# Reshaping an antibody around a barrel protein's loop

A proline in a loop, flanked by charged residues, marks the site where this antibody Fv meets its target, a stress-response A/B barrel domain-containing protein from Desulfovibrionaceae.

Target: MLKHIVWWTLKDEAEGATGAENGRKMLEMLRGLEGRIPSLRSIDVSMEFLGSTTEPCQIILLSTHDDAEGLKAYAEHPEHMKCVEFIKKIVASRKAIDFIV

Starting antibody: VH: DVQLQESGPSLVKPSQTLSLTCSVTGDSVTSSAWSWIRKFPGNRLEYMGYVTRLGLTGYNPSLKSRISITRDTSKNQYYLDLNSVTTEDTATYYCANLNTGYWGQGTLVTVSA VL: DIVLTQSPATLSVTPGNSVSLSCRASQSINKNLHWYQQKSHESPRLLIKYASKLVSGIPSRFSGSGSGTDFTLSINSVETEDFGMYFCQQVAQLPFTFGGGTKLEIK

Predicted structure:
């Protein structure tokens, strides 16, 4: 089982909207990927952070895949690429960790 | 072992709602996305739709006004409702998990007056 | 909808020989293609995912190749338990359409 964690910060304004408005749209788009991408076993997305958070982060994703080939299939999937096209326009920073359990 | 088993009526009258149950064992219905697929006479397969871990759904556009996929997490089941059926809905109906590749045995539903 | 065209409709083979089954998509689906086997009175069995990934527990005589619009399922040294129907399915966009199938039968 491979876990894929990505966290982002957002531009204050982009695409005619605030970072908060864009983040909510991004969250809904990413949550909609489950069921549309068979290599995506699960996806969890949140914009709700506890005060114990130390990293700059406005939206976080945790997805699960069978293995590296499954992650690649997810990354290259047309539905995922539609999300990437929007995310590129609104994101200020991105960090990712991929690990096996 | 994950197993899926379809259940429901084998005969439904035109204009009624076709309702099927998929019972899942060996896994939780809340741990994955689950699909309905049907096979018509003549070996034509049609993807019908899915329900996700969080209850989101996605449907084949050709069925969008007639189809509903729901689940009951306490029974570890998910369901297909297909409204306003015609004889063209006669098929073998399968529940399936596209992530794992597991399918149920299928159940034949005949739509006939 | 993305149309998948499988050919040939029927393929007759002597056990021990090798075969290739074709699936062609009406538009590019990258590698988003799965292959299934379905024997009489059984449910479909997933053989290959993402065009070329062999599913755990499937014999290594099965392999898949292709990307974009043209895909091939190959069976090296066909065994008697391999006879049946084979379907491709695209998983690039909803609805996840299937091909019409290829029947593999004994020559």

All structures and binding effects here are computed, not measured. Numbering is sequential along each chain, and antibody residues are marked heavy or light.

Initially, target P38 lies against heavy L98 and light V91, and target R36 against heavy Y50 and light F96. Heavy R53, light K49 and light K53 pair with acidic target residues. Each variant is built from and compared with the incumbent, the best design so far.

## 1. Heavy 32 and 53, light 96

What follows from heavy S to D at position 32, heavy R to S at position 53 and light F to Y at position 96?

Result: Predicted binding is far weaker, and the starting design stays. The variant cannot be placed reliably. Serine cannot keep heavy R53's salt bridges to target E34 and D44, and the new aspartate may repel E34.

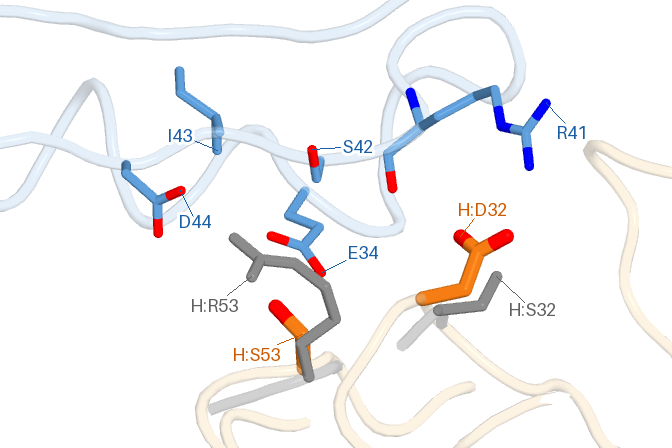
Heavy R53 to S and S32 to D, overlaid on the incumbent's pose near target E34 and D44, with old side chains gray, new ones orange and target residues blue. Here and below, any dashes link polar atoms that lie close in one sampled model; the discussion ignores those that don't recur across predictions.

## 2. Heavy 50 and 52, light 50

How do heavy Y to W at position 50, heavy T to S at position 52 and light Y to F at position 50 fare?

Result: They are expected to hurt greatly, leaving the pose uncertain. Heavy Y50 hydrogen-bonds to target R36 and rests against G35, a fit that bulkier tryptophan might spoil, though the other mutations could also matter.

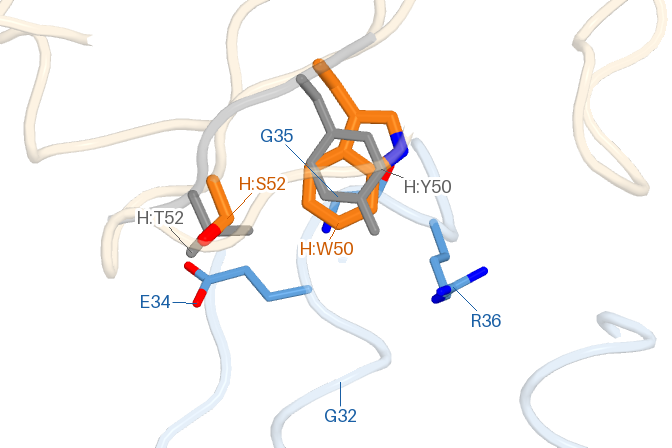
Heavy Y50 to W and T52 to S beside target E34, G35 and R36.

## 3. Heavy 53 and 99, light 91

What about heavy R to M at position 53, heavy N to L at position 99 and light V to F at position 91?

Result: Predicted binding is much weaker. No dependable structure emerges, but methionine lacks arginine's charge, leucine lacks a side-chain donor for target P38's backbone, and phenylalanine may crowd that proline.

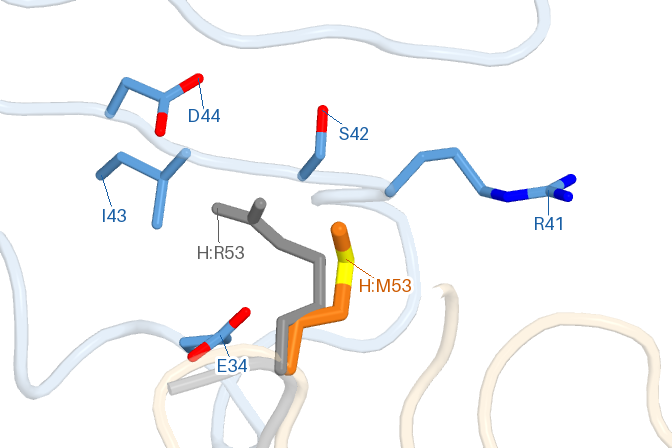
Heavy R53 to M near target E34, S42 and D44.

## 4. Heavy 50, light 32

What comes of heavy Y to Q at position 50 with light N to Q at position 32?

Result: Predicted binding is about the same, so neither is kept. Heavy Q50 gives up target R36 but hydrogen-bonds to G35's backbone. Light Q32 bonds to target A73's backbone and leans on H77, which asparagine only grazes. Gains elsewhere at target E34, E76 and P78 may offset the heavy chain's losses at target P38.

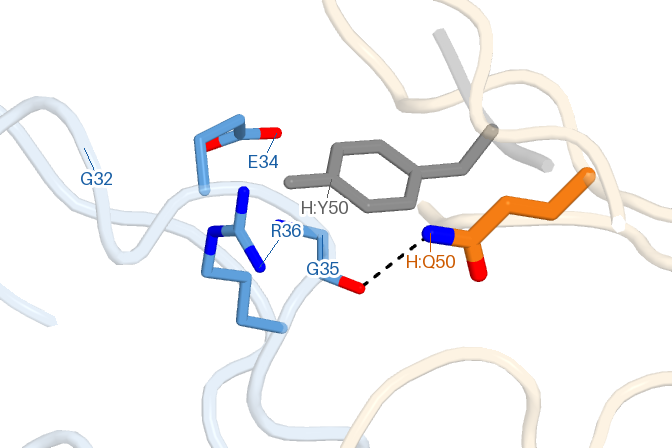
Heavy Y50 to Q beside target G35 and R36.

## 5. Light 32 and 34

How does the antibody take light N to K at position 32 and light H to L at position 34?

Result: The pair is expected to hurt badly. The original residues only brush target H77 and P78, and P38, respectively. With the variant's placement unresolved, these faint contacts do not explain the drop.

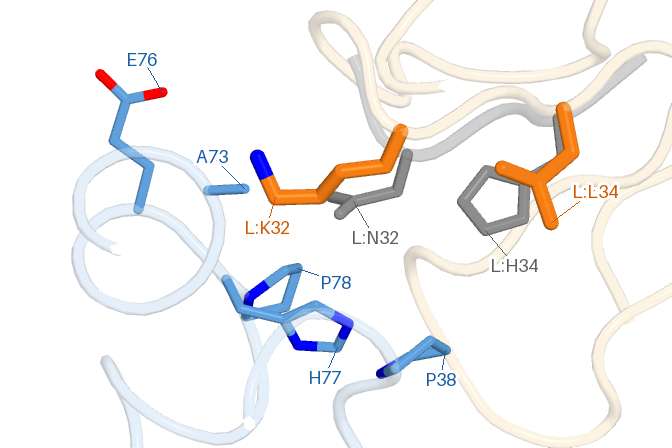
Light N32 to K and H34 to L near target P38, H77 and P78.

## 6. Heavy 52 and 53, light 91

What happens with heavy T to I at position 52, heavy R to E at position 53 and light V to A at position 91?

Result: Predicted binding is far weaker, with no trustworthy pose. The glutamate would probably repel target E34 and D44, while alanine offers target P38 less surface than valine.

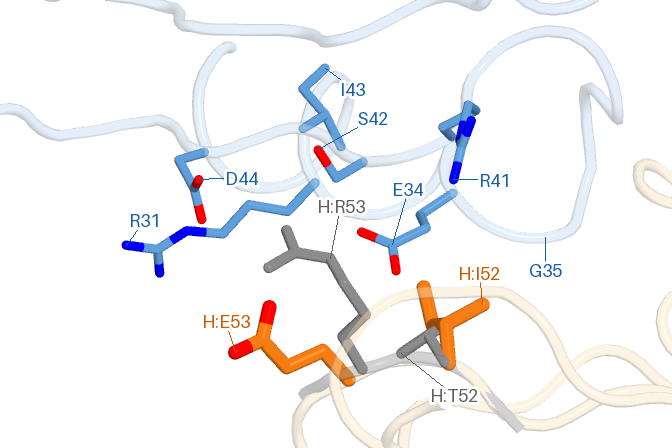
Heavy R53 to E and T52 to I, overlaid on the incumbent's pose near target E34 and D44.

## 7. Heavy 99, light 32 and 92

What do heavy N to H at position 99, light N to L at position 32 and light A to L at position 92 do?

Result: Together they are expected to hurt severely. Heavy N99 contacts target P38 and R41, while both light residues skim target H77 and P78. The leucines might crowd that edge, but no reliable structure confirms it.

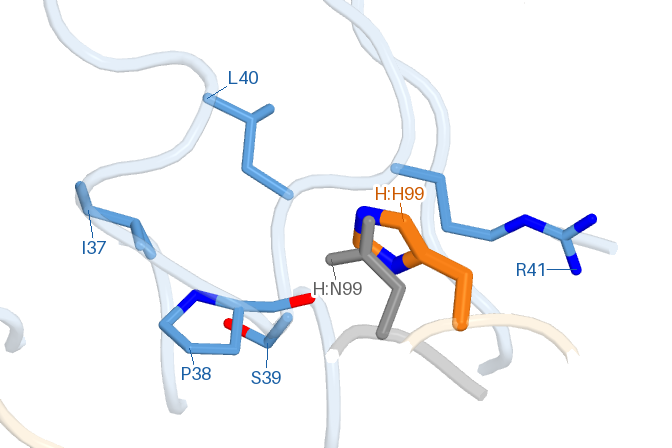
Heavy N99 to H beside target P38, L40 and R41.

## 8. Heavy 52, light 32

How does heavy T to I at position 52 combine with light N to E at position 32?

Result: Predicted binding is much weaker, and the new contacts are unclear. Heavy T52 sits against target E34, where a larger, nonpolar side chain may fit poorly. The glutamate's share cannot be separated.

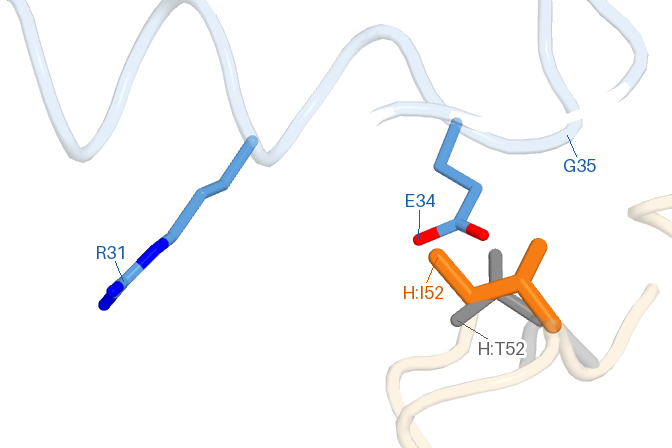
Heavy T52 to I near target R31, E34 and G35.

## 9. Heavy 53, light 32

What is the effect of heavy R to K at position 53 and light N to D at position 32?

Result: They are expected to hurt greatly, and no clear pose is found. Lysine keeps the charge but may not span target E34 and D44 as arginine's forked tip does. The added light-chain acid could equally be responsible.

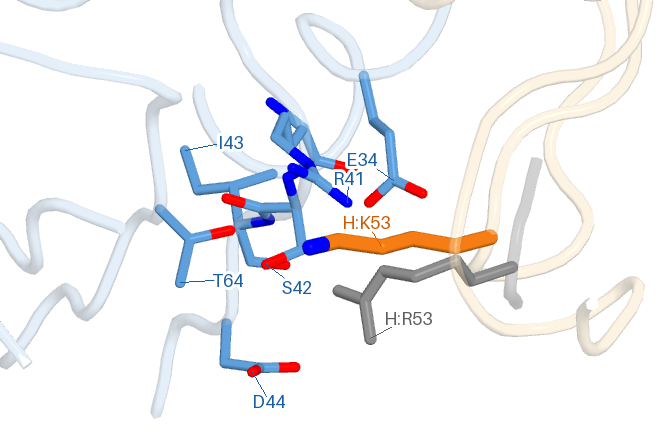
Heavy R53 to K, overlaid on the incumbent's pose near target E34, I43 and D44.

## 10. Heavy 53, light 34

Where do heavy R to N at position 53 and light H to V at position 34 lead?

Result: Predicted binding is essentially unchanged, and the incumbent stays. Heavy N53 loses the salt bridges and only grazes target E34 and I43, while light V34 makes no lasting contact. Heavy L54 now meets target R31, and light Y50 meets target E69 and G70, which may compensate. The arginine is thus replaceable in at least one setting.

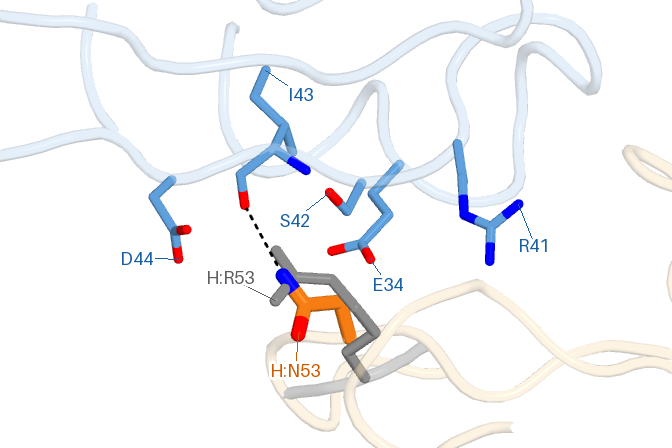
Heavy R53 to N near target E34, I43 and D44.

## 11. Light 32 and 50

What about light N to K at position 32 with light Y to D at position 50?

Result: Far weaker binding is predicted, without a settled pose. Aspartate removes the ring lying against target S39 and A73 and brings negative charge toward an acidic region. The lysine, shared with variant 5, is also suspect.

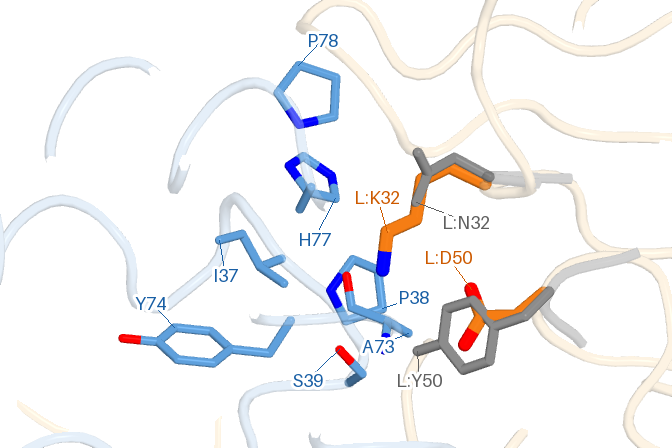
Light Y50 to D and N32 to K, overlaid on the incumbent's pose near target S39, A73 and H77.

## 12. Heavy 52 and 53

How do heavy T to D at position 52 and heavy R to L at position 53 perform?

Result: They are expected to hurt sharply. The geometry is uncertain, but adding an acid beside target E34 while removing its positive partner plausibly turns attraction into repulsion.

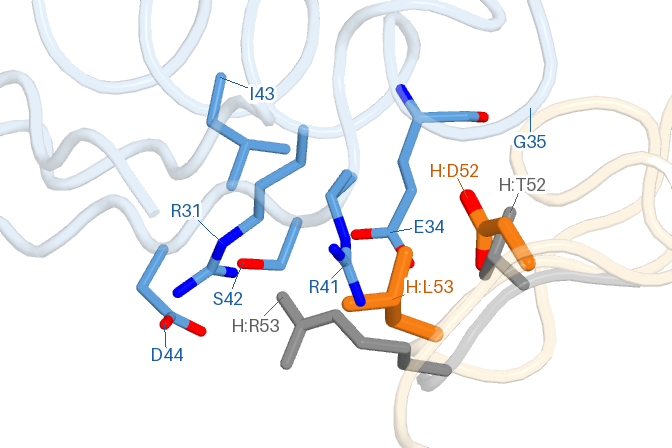
Heavy R53 to L and T52 to D, overlaid on the incumbent's pose near target E34 and D44.

## 13. Heavy 32, light 92

What changes with heavy S to K at position 32 and light A to T at position 92?

Result: Predicted binding is weaker. Both original residues make only glancing contact. Light T92 rests on target P78 and bonds through its backbone to H77, but heavy K32 approaches the similarly charged target R41. Heavy R53 also loses its backbone bond to target E34, and light K53 its salt bridge to target E69. These costs seem to outweigh the gains.

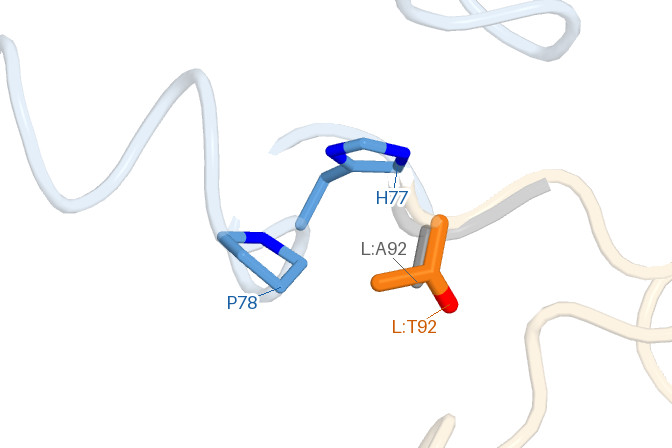
Light A92 to T beside target H77 and P78.

## 14. Heavy 52, 53 and 99

What follows from heavy T to K at position 52, heavy R to Y at position 53 and heavy N to V at position 99?

Result: Predicted binding is much weaker, with no convincing placement. Tyrosine cannot form salt bridges with target E34 and D44, nor can valine's side chain hydrogen-bond to target P38. Several polar contacts probably vanish together.

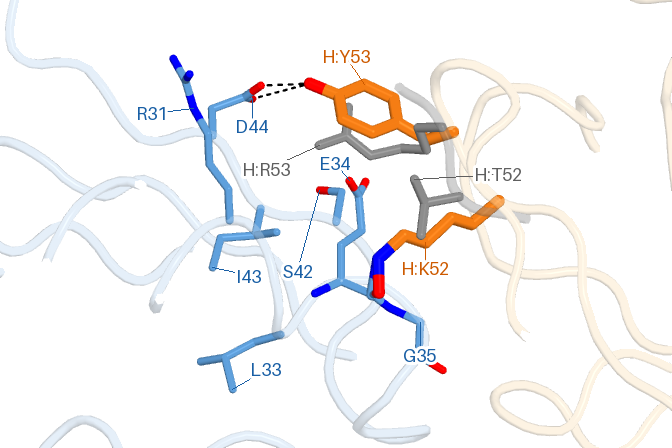
Heavy R53 to Y and T52 to K near target R31, E34 and D44.

## 15. Heavy 98, light 30

How do heavy L to F at position 98 and light N to L at position 30 fare?

Result: They are expected to help, and both enter the incumbent. Where heavy L98 contacts target P38, phenylalanine covers G35, R36, I37 and P38. Light L30, like the asparagine, only skims target E76. The broad ring is the likelier cause, though neither mutation is tested alone.

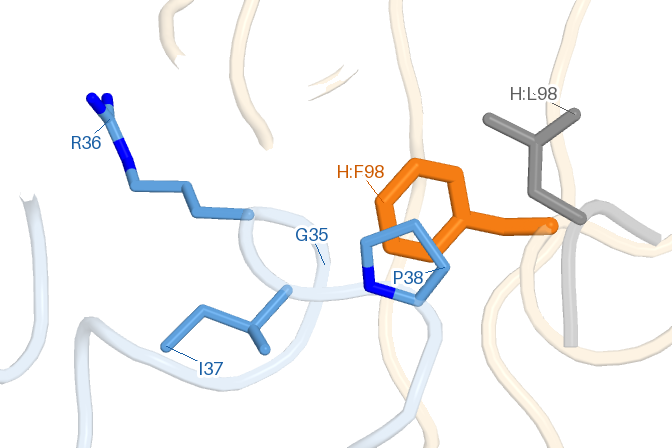
Heavy L98 to F beside target G35, R36, I37 and P38.

## 16. Heavy 33, 56 and 99

What comes of heavy A to V at position 33, heavy L to R at position 56 and heavy N to H at position 99?

Result: Predicted binding is stronger, and all three are kept. Heavy V33 presses against target E34 and G35, where alanine hardly reaches G35. Heavy R56 forms a salt bridge with target E28 and, despite their like charges, lies against target R31, which leucine only brushes.

Heavy H99 retains the contacts with target P38's backbone and R41 but drops the incumbent's bond to target L40. Histidine also appears in variant 7, suggesting that its companions or context cause that loss. Elsewhere, light Y50 gains a bond to target S39's backbone, and heavy R53 loses its backbone bond to target E34.

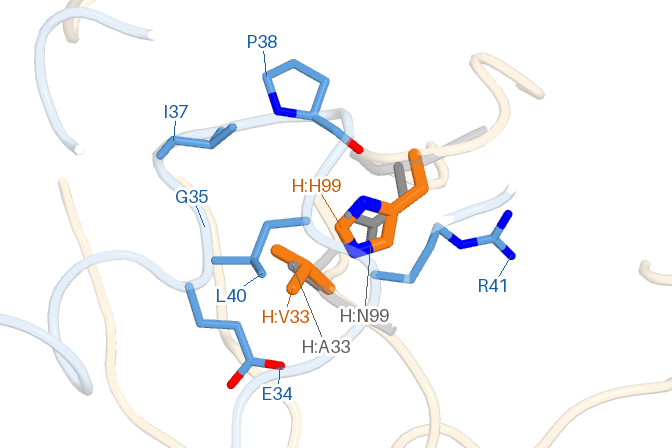
Heavy N99 to H and A33 to V near target E34, G35, P38 and R41.

## What does this target want from a binder?

Variant 16 is the best overall, with predicted binding far stronger than at the start and a confidently modelled interface. It carries heavy V33, R56, F98 and H99, plus light L30, which now rests on target P78.

Final antibody: VH: DVQLQESGPSLVKPSQTLSLTCSVTGDSVTSSVWSWIRKFPGNRLEYMGYVTRLGRTGYNPSLKSRISITRDTSKNQYYLDLNSVTTEDTATYYCANFHTGYWGQGTLVTVSA VL: DIVLTQSPATLSVTPGNSVSLSCRASQSILKNLHWYQQKSHESPRLLIKYASKLVSGIPSRFSGSGSGTDFTLSINSVETEDFGMYFCQQVAQLPFTFGGGTKLEIK

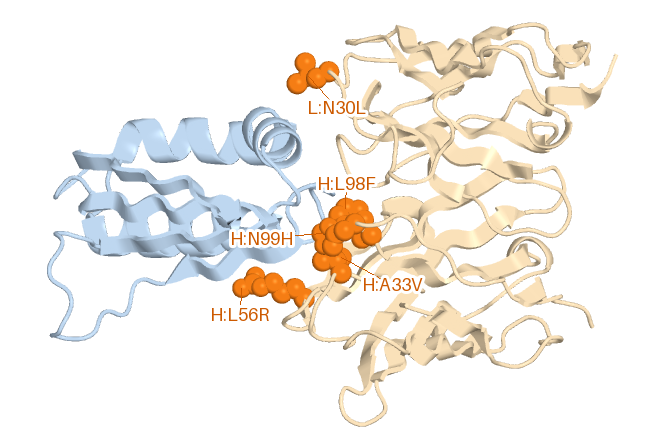
The whole final complex, with the target pale blue, the antibody pale orange and side chains that differ from the start as orange spheres.

The predictions favor covering the target loop from E34 to S39 with aromatic rings at heavy 50 and 98 and light 50 and 96, and compact side chains at heavy 33 and 52 and light 91. Heavy 99 appears to suit a hydrogen-bond donor for target P38's backbone.

Around that core, they favor positive side chains facing acids: heavy R53 at target E34 and D44, heavy R56 at target E28, light K49 at target D66, and light K53 at target D67 and E69. Heavy Q50 and N53 each break even in variants that gain other contacts.

They disfavor variants with charge at heavy 32 or light 32, acids near target E34, or replacements for heavy T52, light Y50 or light V91. Because every variant combines mutations, these preferences for single positions remain inferences.